A leucine on a helix of 2-C-methyl-D-erythritol 2,4-cyclodiphosphate synthase, from Gammaproteobacteria, lay within reach of two helices of a 64-residue minibinder. All structures and outcomes here came from computation, and none was measured.

Target sequence: MRIGHGFDVHKFGGENPLIIGGVRIPYPQGLLAHSDGDIALHAATDALLGAAALGDIGSLFPDTDSAYKGKNSRLLLRAAWKLITAKGYRLGNLDITLIFQEPKIALHIPQMRMHIAEDLGCCYIDDINIKATTTELLGFIGRGEGIACEAVGLLIR

Starting binder: QSREELLYQLINVYKFYRKKFGRRRDTFDGFYDYFMDNFGEYADDIDEDELREMLREAYEEGRQ

Here is the predicted structure of the unmutated complex.
Amino acid sequence: MRIGHGFDVHKFGGENPLIIGGVRIPYPQGLLAHSDGDIALHAATDALLGAAALGDIGSLFPDTDSAYKGKNSRLLLRAAWKLITAKGYRLGNLDITLIFQEPKIALHIPQMRMHIAEDLGCCYIDDINIKATTTELLGFIGRGEGIACEAVGLLIR
Amino acid sequence: QSREELLYQLINVYKFYRKKFGRRRDTFDGFYDYFMDNFGEYADDIDEDELREMLREAYEEGRQ
């Protein structure tokens, strides 16, 4: 068994919609990023790549490569997953923690879990978990300046 | 958030419920109880009778 961890932080801003777990969330701002800013998929991808010892999303899918620049994060997750399964790995489970104050996203989490399960070819939806927490109005997250996300992935071979 | 946006979210909650629990648990009462146990707080601003009707709409629409 192999464990990997992903961690990502993004500032609110820019012209893009807020997209988390492949779901567009109604909100006045999105996240500042070179991609679609999907912080949940970025953290998840890094966790799975880390578990496979394949580096991180930035090294595999550089912003300078026009094939990946500004692309949908679900496509990047699927591309990473293809490399991981080619090494003979399968998913154990994936646990994602979103850390932010607003907006409320609980009703969107089921769709996010379904998207990730689809992208990883999961037979069991309970292999994918997503949860959210605030920082109790503390710090830059509590001030609504941005959001953080971490993910832990388990690979089995 | 508009009624249409909420209904869309509830449809996806139902589809998730169906995927998680399978056909044996695929009843309106099962879905209603699951929703109220896991998401009731997130719909507190909605009249209870109206919420129940929206959950029924989501159940019926999501079963197509």
């Amino acid at each position: 068994m192999r464990i990997g961890h992903g961690f990502d932080v993004h500032k609110f801003g820019g012209e893009n919609p807020l997209i988390i777990g492949g779901v567009r969330i109604p909100y006045p701002q999105g996240l500042l990023a070179h991609s679609d800013g999907d912080i949940a998929l970025h953290a998840a991808t890094d966790a799975l790549l880390g578990a496979a010892a394949l580096g991180d999303i930035g090294s595999l899918f550089p912003d300078t490569d026009s094939a990946y620049k500004g692309k949908n994060s679900r496509l990047l997750l699927r591309a990473a997953w293809k490399l991981i399964t080619a090494k003979g790995y399968r998913l154990g489970n994936l646990d994602i923690t979103l850390i932010f104050q607003e907006p409320k996203i609980a009703l969107h989490i089921p769709q996010m879990r379904m998207h990730i399960a689809e992208d990883l070819g999961c037979c069991y939806i309970d292999d994918i978990n997503i949860k959210a927490t605030t920082t109790e109005l503390l710090g830059f997250i509590g001030r609504g300046e941005g959001i953080a996300c971490e993910a832990v992935g388990l690979l089995i071979r | 958030q508009s009624r249409e946006e909420l209904l869309y979210q509830l449809i996806n909650v139902y589809k998730f419920y169906r995927k998680k629990f399978g056909r044996r648990r695929d009843t309106f009462d099962g879905f209603y109880d699951y929703f109220m146990d896991n998401f009731g707080e997130y719909a507190d601003d909605i009249d209870e009778d109206e919420l129940r009707e929206m959950l029924r709409e989501a159940y019926e629409e999501g079963r197509q």

That leucine, L107, formed a largely nonpolar surface with the target's A106, P110, M114 and I125, bordered by the polar H108, Q111, R113 and D126. Binder helix 1 ran along this surface, while helix 2 covered the end around L107. Each variant was made from the best design so far, called the reference, and compared with it. Mutations always refer to the binder.

## Variant 1: F39W

Relative to the reference, F39W was predicted to strongly disfavor complex formation. F39, on helix 2, rested against the target's A106, L107 and P110. Tryptophan reached the same residues, but the binder shifted position, suggesting that the larger ring did not fit the original arrangement.

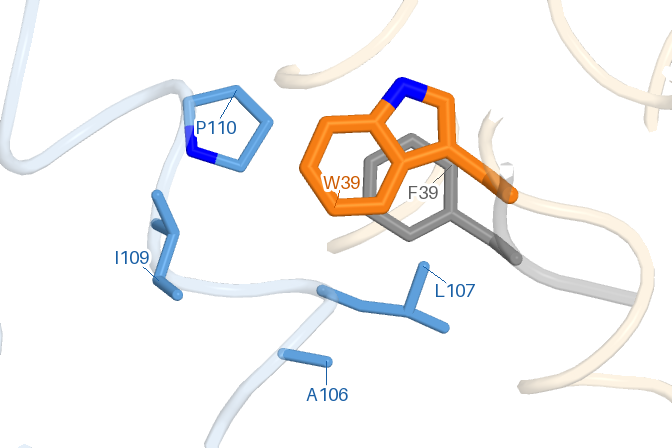
F39W beside target A106, L107, I109 and P110, with the old side chain in gray, the new one in orange and target residues in blue. The close-ups each come from a single predicted structure, whose polar contacts are dashed; the description keeps to bonds found in a majority of the models.

## Variant 2: N12Q

The N12Q variant was a much weaker predicted binder than the reference. N12, on helix 1, lay against the target's Q111 and hydrogen-bonded to it. Glutamine kept the contact but lost the hydrogen bond, and binder Y8 lost its own bond to Q111. The extra methylene probably carried the amide out of position.

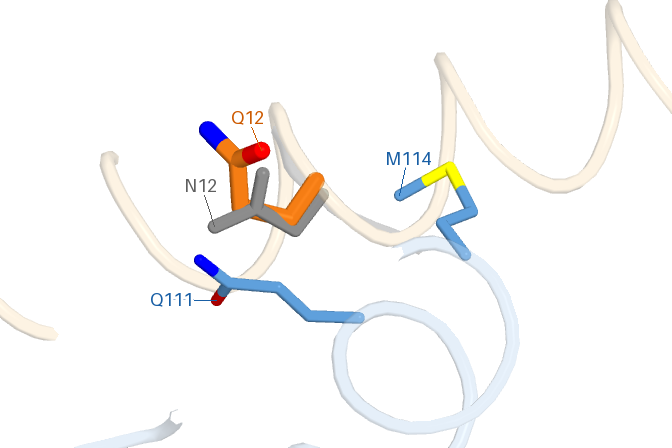
N12Q with target Q111 and M114.

## Variant 3: Q9S and N12L

Predicted binding after Q9S and N12L was sharply reduced. Q9, on helix 1, had touched the target's L107 and H108 and hydrogen-bonded to H108, while N12 had bonded to Q111. The variant could not be placed reliably on the target. Serine has less reach and a leucine side chain cannot hydrogen-bond, so either mutation could have been responsible.

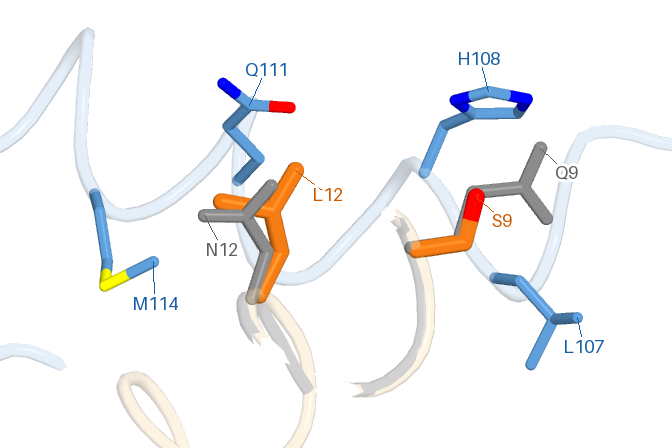
Q9S and N12L laid onto the earlier design's pose, with target L107, H108, Q111 and M114.

## Variant 4: K19L

Modelled binding after K19L was better than that of the reference. K19, on helix 1, had touched only the target's I125, whereas leucine touched both I125 and M114. A branched hydrocarbon plausibly suited these nonpolar neighbors better than a flexible, charged side chain. K19L was carried forward into the new reference.

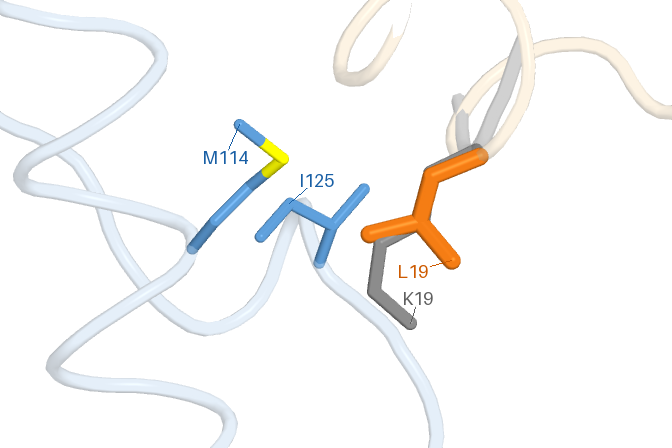
K19L with target M114 and I125.

## Variant 5: Y8L and F39R

In the variant with Y8L and F39R, the computed association was far weaker than in the reference, and no dependable pose emerged. Y8L removed the helix 1 hydroxyl that had bonded to the target's Q111. F39R put a charge where a ring had covered the target's A106, L107 and P110. Both were plausible costs, but their effects could not be separated.

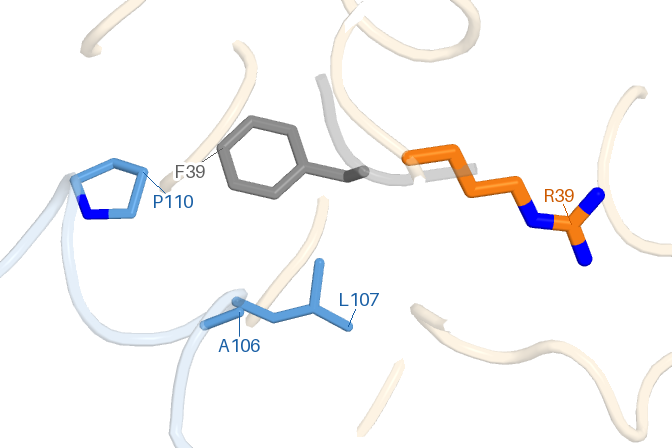
F39R laid onto the earlier design's pose, with target A106, L107 and P110.

## Variant 6: Y42A

Y42A seemed to leave predicted complex formation about the same. In the reference, Y42 on helix 2 touched the target's A106, while alanine touched L107 instead. The aromatic ring therefore appeared dispensable. The mutation was not kept.

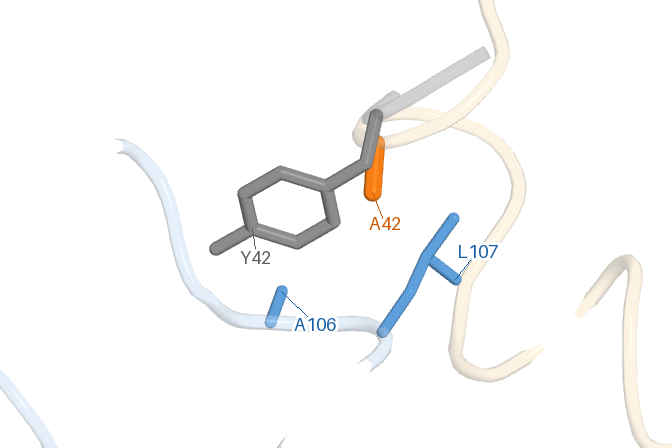
Y42A with target A106 and L107.

## Variant 7: Q9D and N12S

The variant with Q9D and N12S was a weaker predicted binder than the reference. Q9 had touched the target's L107 and H108, but the shorter aspartate reached only L107. Serine preserved the hydrogen bond to the target's Q111, and binder V13 gained a contact with L107. Losing H108, or bringing a charge near L107, may have hurt, although neither mutation was tested alone.

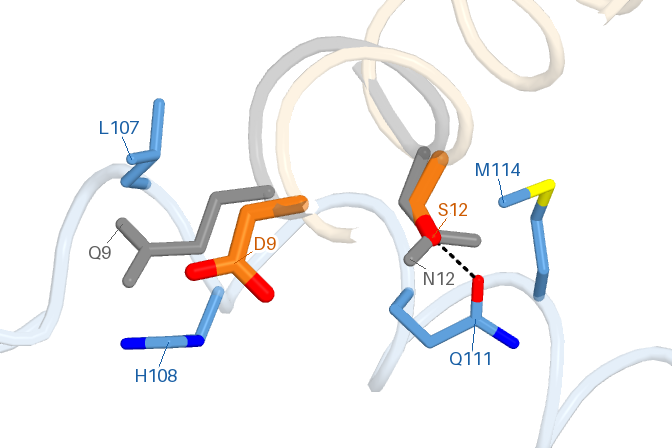
Q9D and N12S with target L107, H108, Q111 and M114.

## Variant 8: V13F and K15I

Computed binding after V13F and K15I fell steeply. On helix 1, V13 had only grazed the target's L107 and P110, and K15 had lain against M114. The variant had no trustworthy placement. Phenylalanine may have crowded the interface, or isoleucine may have been a poor substitute for the flexible lysine.

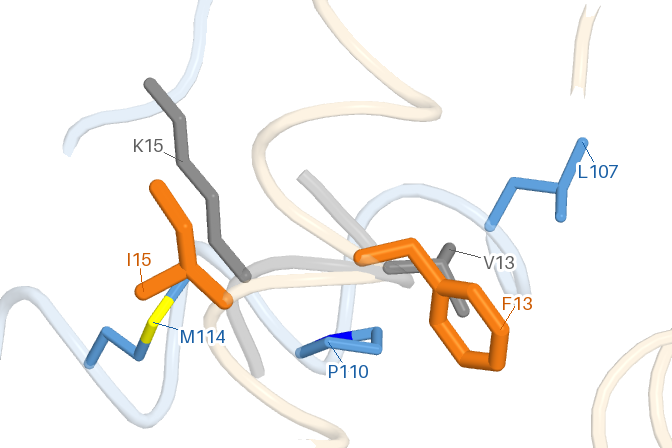
V13F and K15I with target L107, P110 and M114.

## Variant 9: F16L and F35D

Predicted binding after F16L and F35D was far worse than that of the reference, and the model settled on no convincing complex. F16, on helix 1, had sat among the target's P110, R113, M114 and I125, and F35, on helix 2, had leaned on L107. Shrinking one side chain and making the other charged probably weakened the nonpolar interface, in unknown proportions.

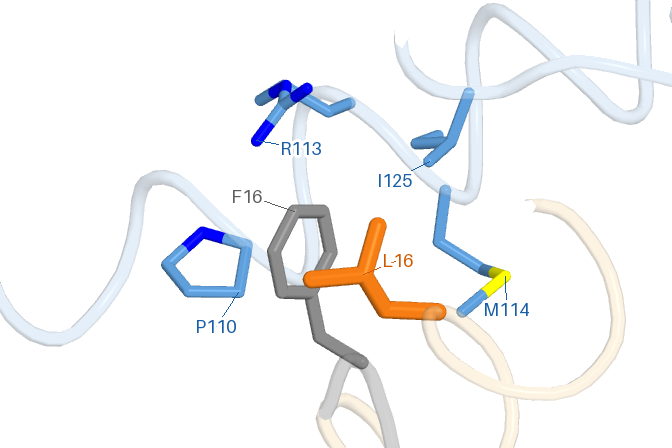
F16L with target P110, R113, M114 and I125.

## Variant 10: F16W

In the F16W variant, the modelled interaction was much weaker than in the reference. Where phenylalanine had nestled among the target's P110, R113, M114 and I125, tryptophan left the binder without a credible pose. Since the side chain remained aromatic, the site seemed sensitive to size and shape.

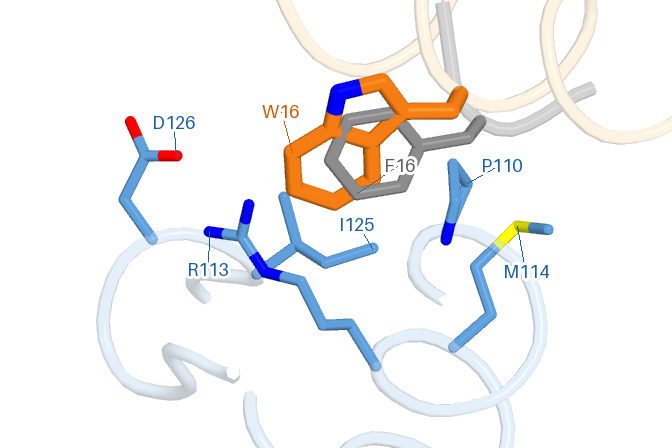
F16W with target P110, R113, M114, I125 and D126.

## Variant 11: Y42D and I46V

Relative to the reference, Y42D with I46V was predicted to favor complex formation. Y42 had touched the target's A106, and aspartate touched both A106 and L107. Position 46, in a binder loop, made no lasting target contact before or after. The target's K104 was nearby and might attract a carboxylate, but no salt bridge was seen. The contacts did not clearly explain the gain or assign it to either mutation. Both joined K19L in the new reference.

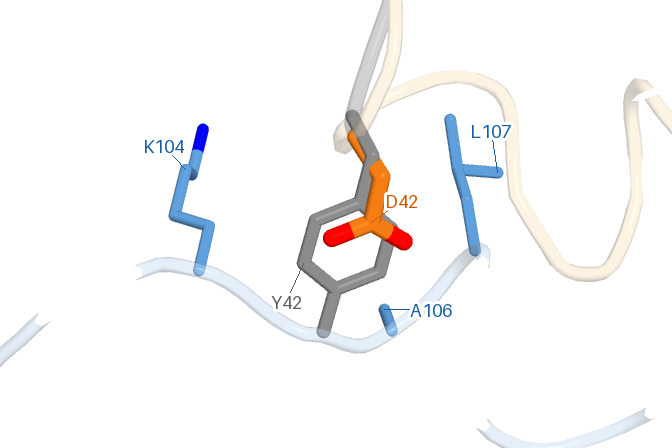
Y42D with target K104, A106 and L107.

## Variant 12: K15L

The K15L variant was expected to bind more weakly than the reference. Leucine touched the target's M114 as lysine had, but binder N12 lost its hydrogen bond to the target's Q111. The more hydrophobic side chain may have disturbed the alignment of that neighboring polar pair.

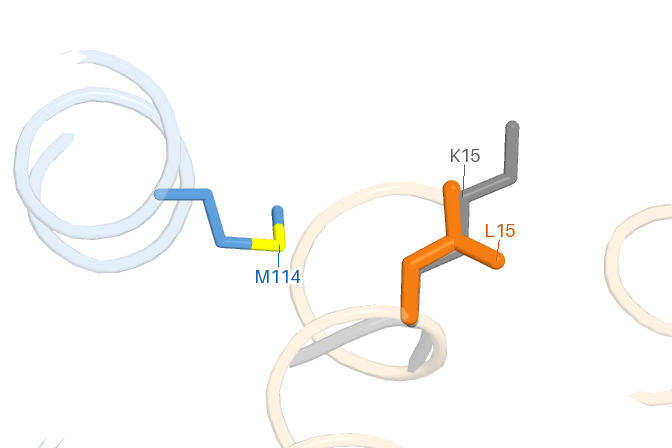
K15L with target M114.

## Variant 13: F21Y

Predicted binding after F21Y was essentially unchanged. Neither phenylalanine nor tyrosine at this helix 1 position made a persistent contact with the target, so the added hydroxyl presumably had little to act on. The mutation was not kept.

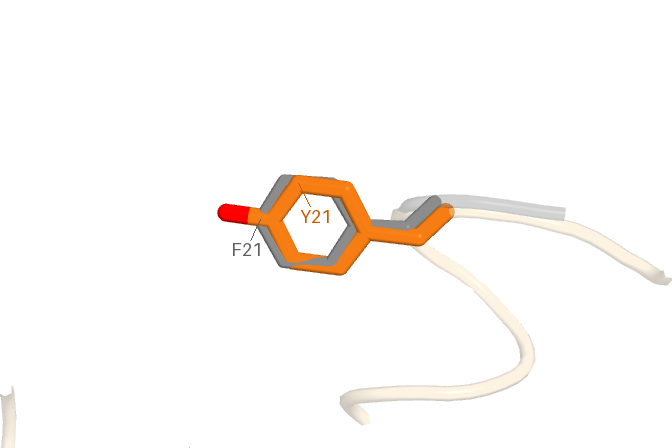
F21Y, with no target residue close enough to be drawn.

## Variant 14: Q9P and F39H

Computed binding after Q9P and F39H was worse than that of the reference. Proline retained the contacts of Q9 with the target's L107 and H108, while histidine kept those of F39 with L107 and P110 but lost A106. Proline can strain a helix, and histidine is smaller and more polar than phenylalanine, so either could have contributed.

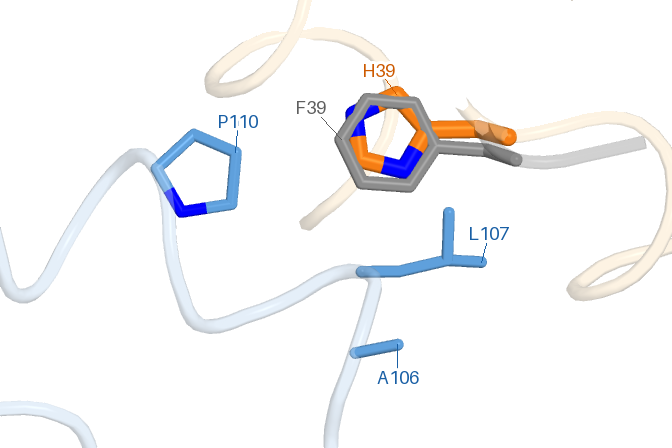
F39H with target A106, L107 and P110.

## Variant 15: E5K and K20E

In the variant with E5K and K20E, the predicted association was far weaker than in the reference, with no reliable binding position. On helix 1, E5 had touched the target's P26. K20 had lain against the target's I125 and formed a salt bridge with D126, despite the like charge of R113 nearby. Glutamate would be expected to repel D126, but E5K could also have played a part.

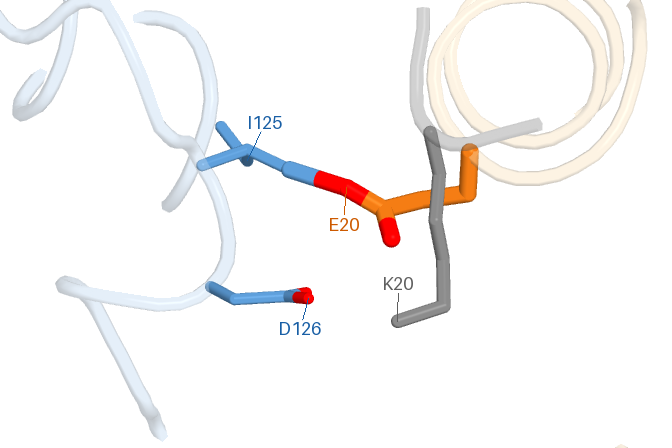
K20E with target I125 and D126.

## Variant 16: K15F

Relative to the reference, K15F was predicted to disfavor complex formation heavily. Phenylalanine still touched the target's M114, but binder N12 lost its hydrogen bond to Q111, binder Q9 lost contact with L107, and binder L19 lost contact with M114. As with leucine, the damage appeared elsewhere along helix 1, and the bulkier ring seemed to spread it further.

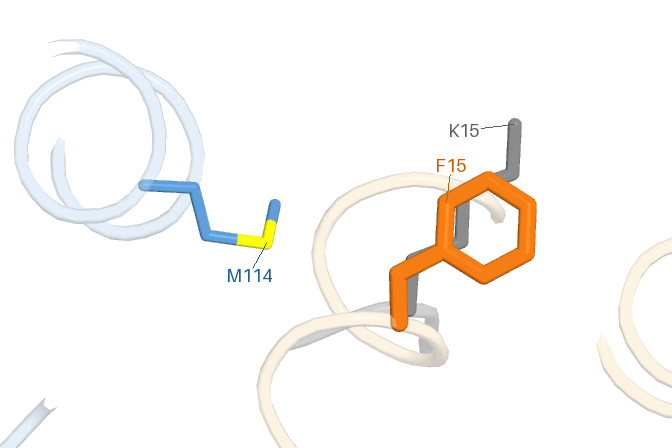
K15F with target M114.

## The resulting design

The best design overall carried K19L, Y42D and I46V. It was predicted to bind better than the starting binder, and its interface was modelled with confidence.

Final binder: QSREELLYQLINVYKFYRLKFGRRRDTFDGFYDYFMDNFGEDADDVDEDELREMLREAYEEGRQ

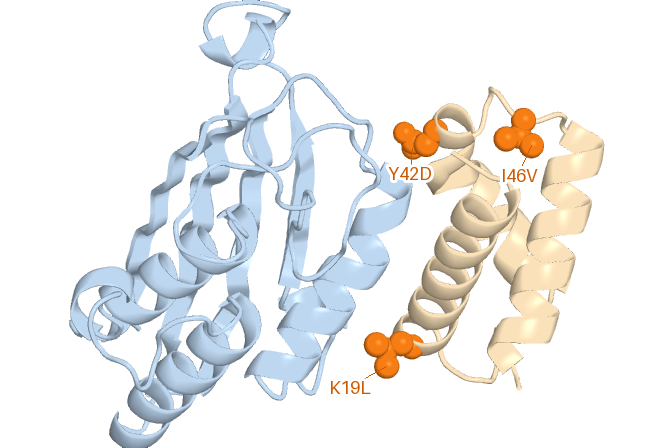
The whole final complex, with the target in pale blue, the binder in pale orange and the side chains that differ from the start as orange spheres.

## What the predictions favored

The predictions favored a closely fitted nonpolar center: binder F16 among the target's P110, R113, M114 and I125, and binder F39 over A106, L107 and P110. Tryptophan was strongly disfavored at both positions. Leucine at binder position 19, spanning the target's M114 and I125, was the only single mutation that improved predicted binding. Binder F35 also covered L107, although it was never changed alone.

Around that center, the predictions favored hydrogen bonds to the target's Q111 from binder Y8 and N12, with asparagine preferred to the longer glutamine. Lysine at binder position 15 did better than leucine or phenylalanine, despite lying beside the target's nonpolar M114. Keeping binder Q9 near H108 and binder K20 paired with D126 also looked prudent, on the weaker evidence of double mutants. Binder position 42 did not need a ring, and aspartate there was favored together with V46.

The changes to avoid were extra bulk at the central phenylalanines, anything that broke the hydrogen bonds to Q111 and, less certainly, new charges against the target's L107 or an acid facing its D126.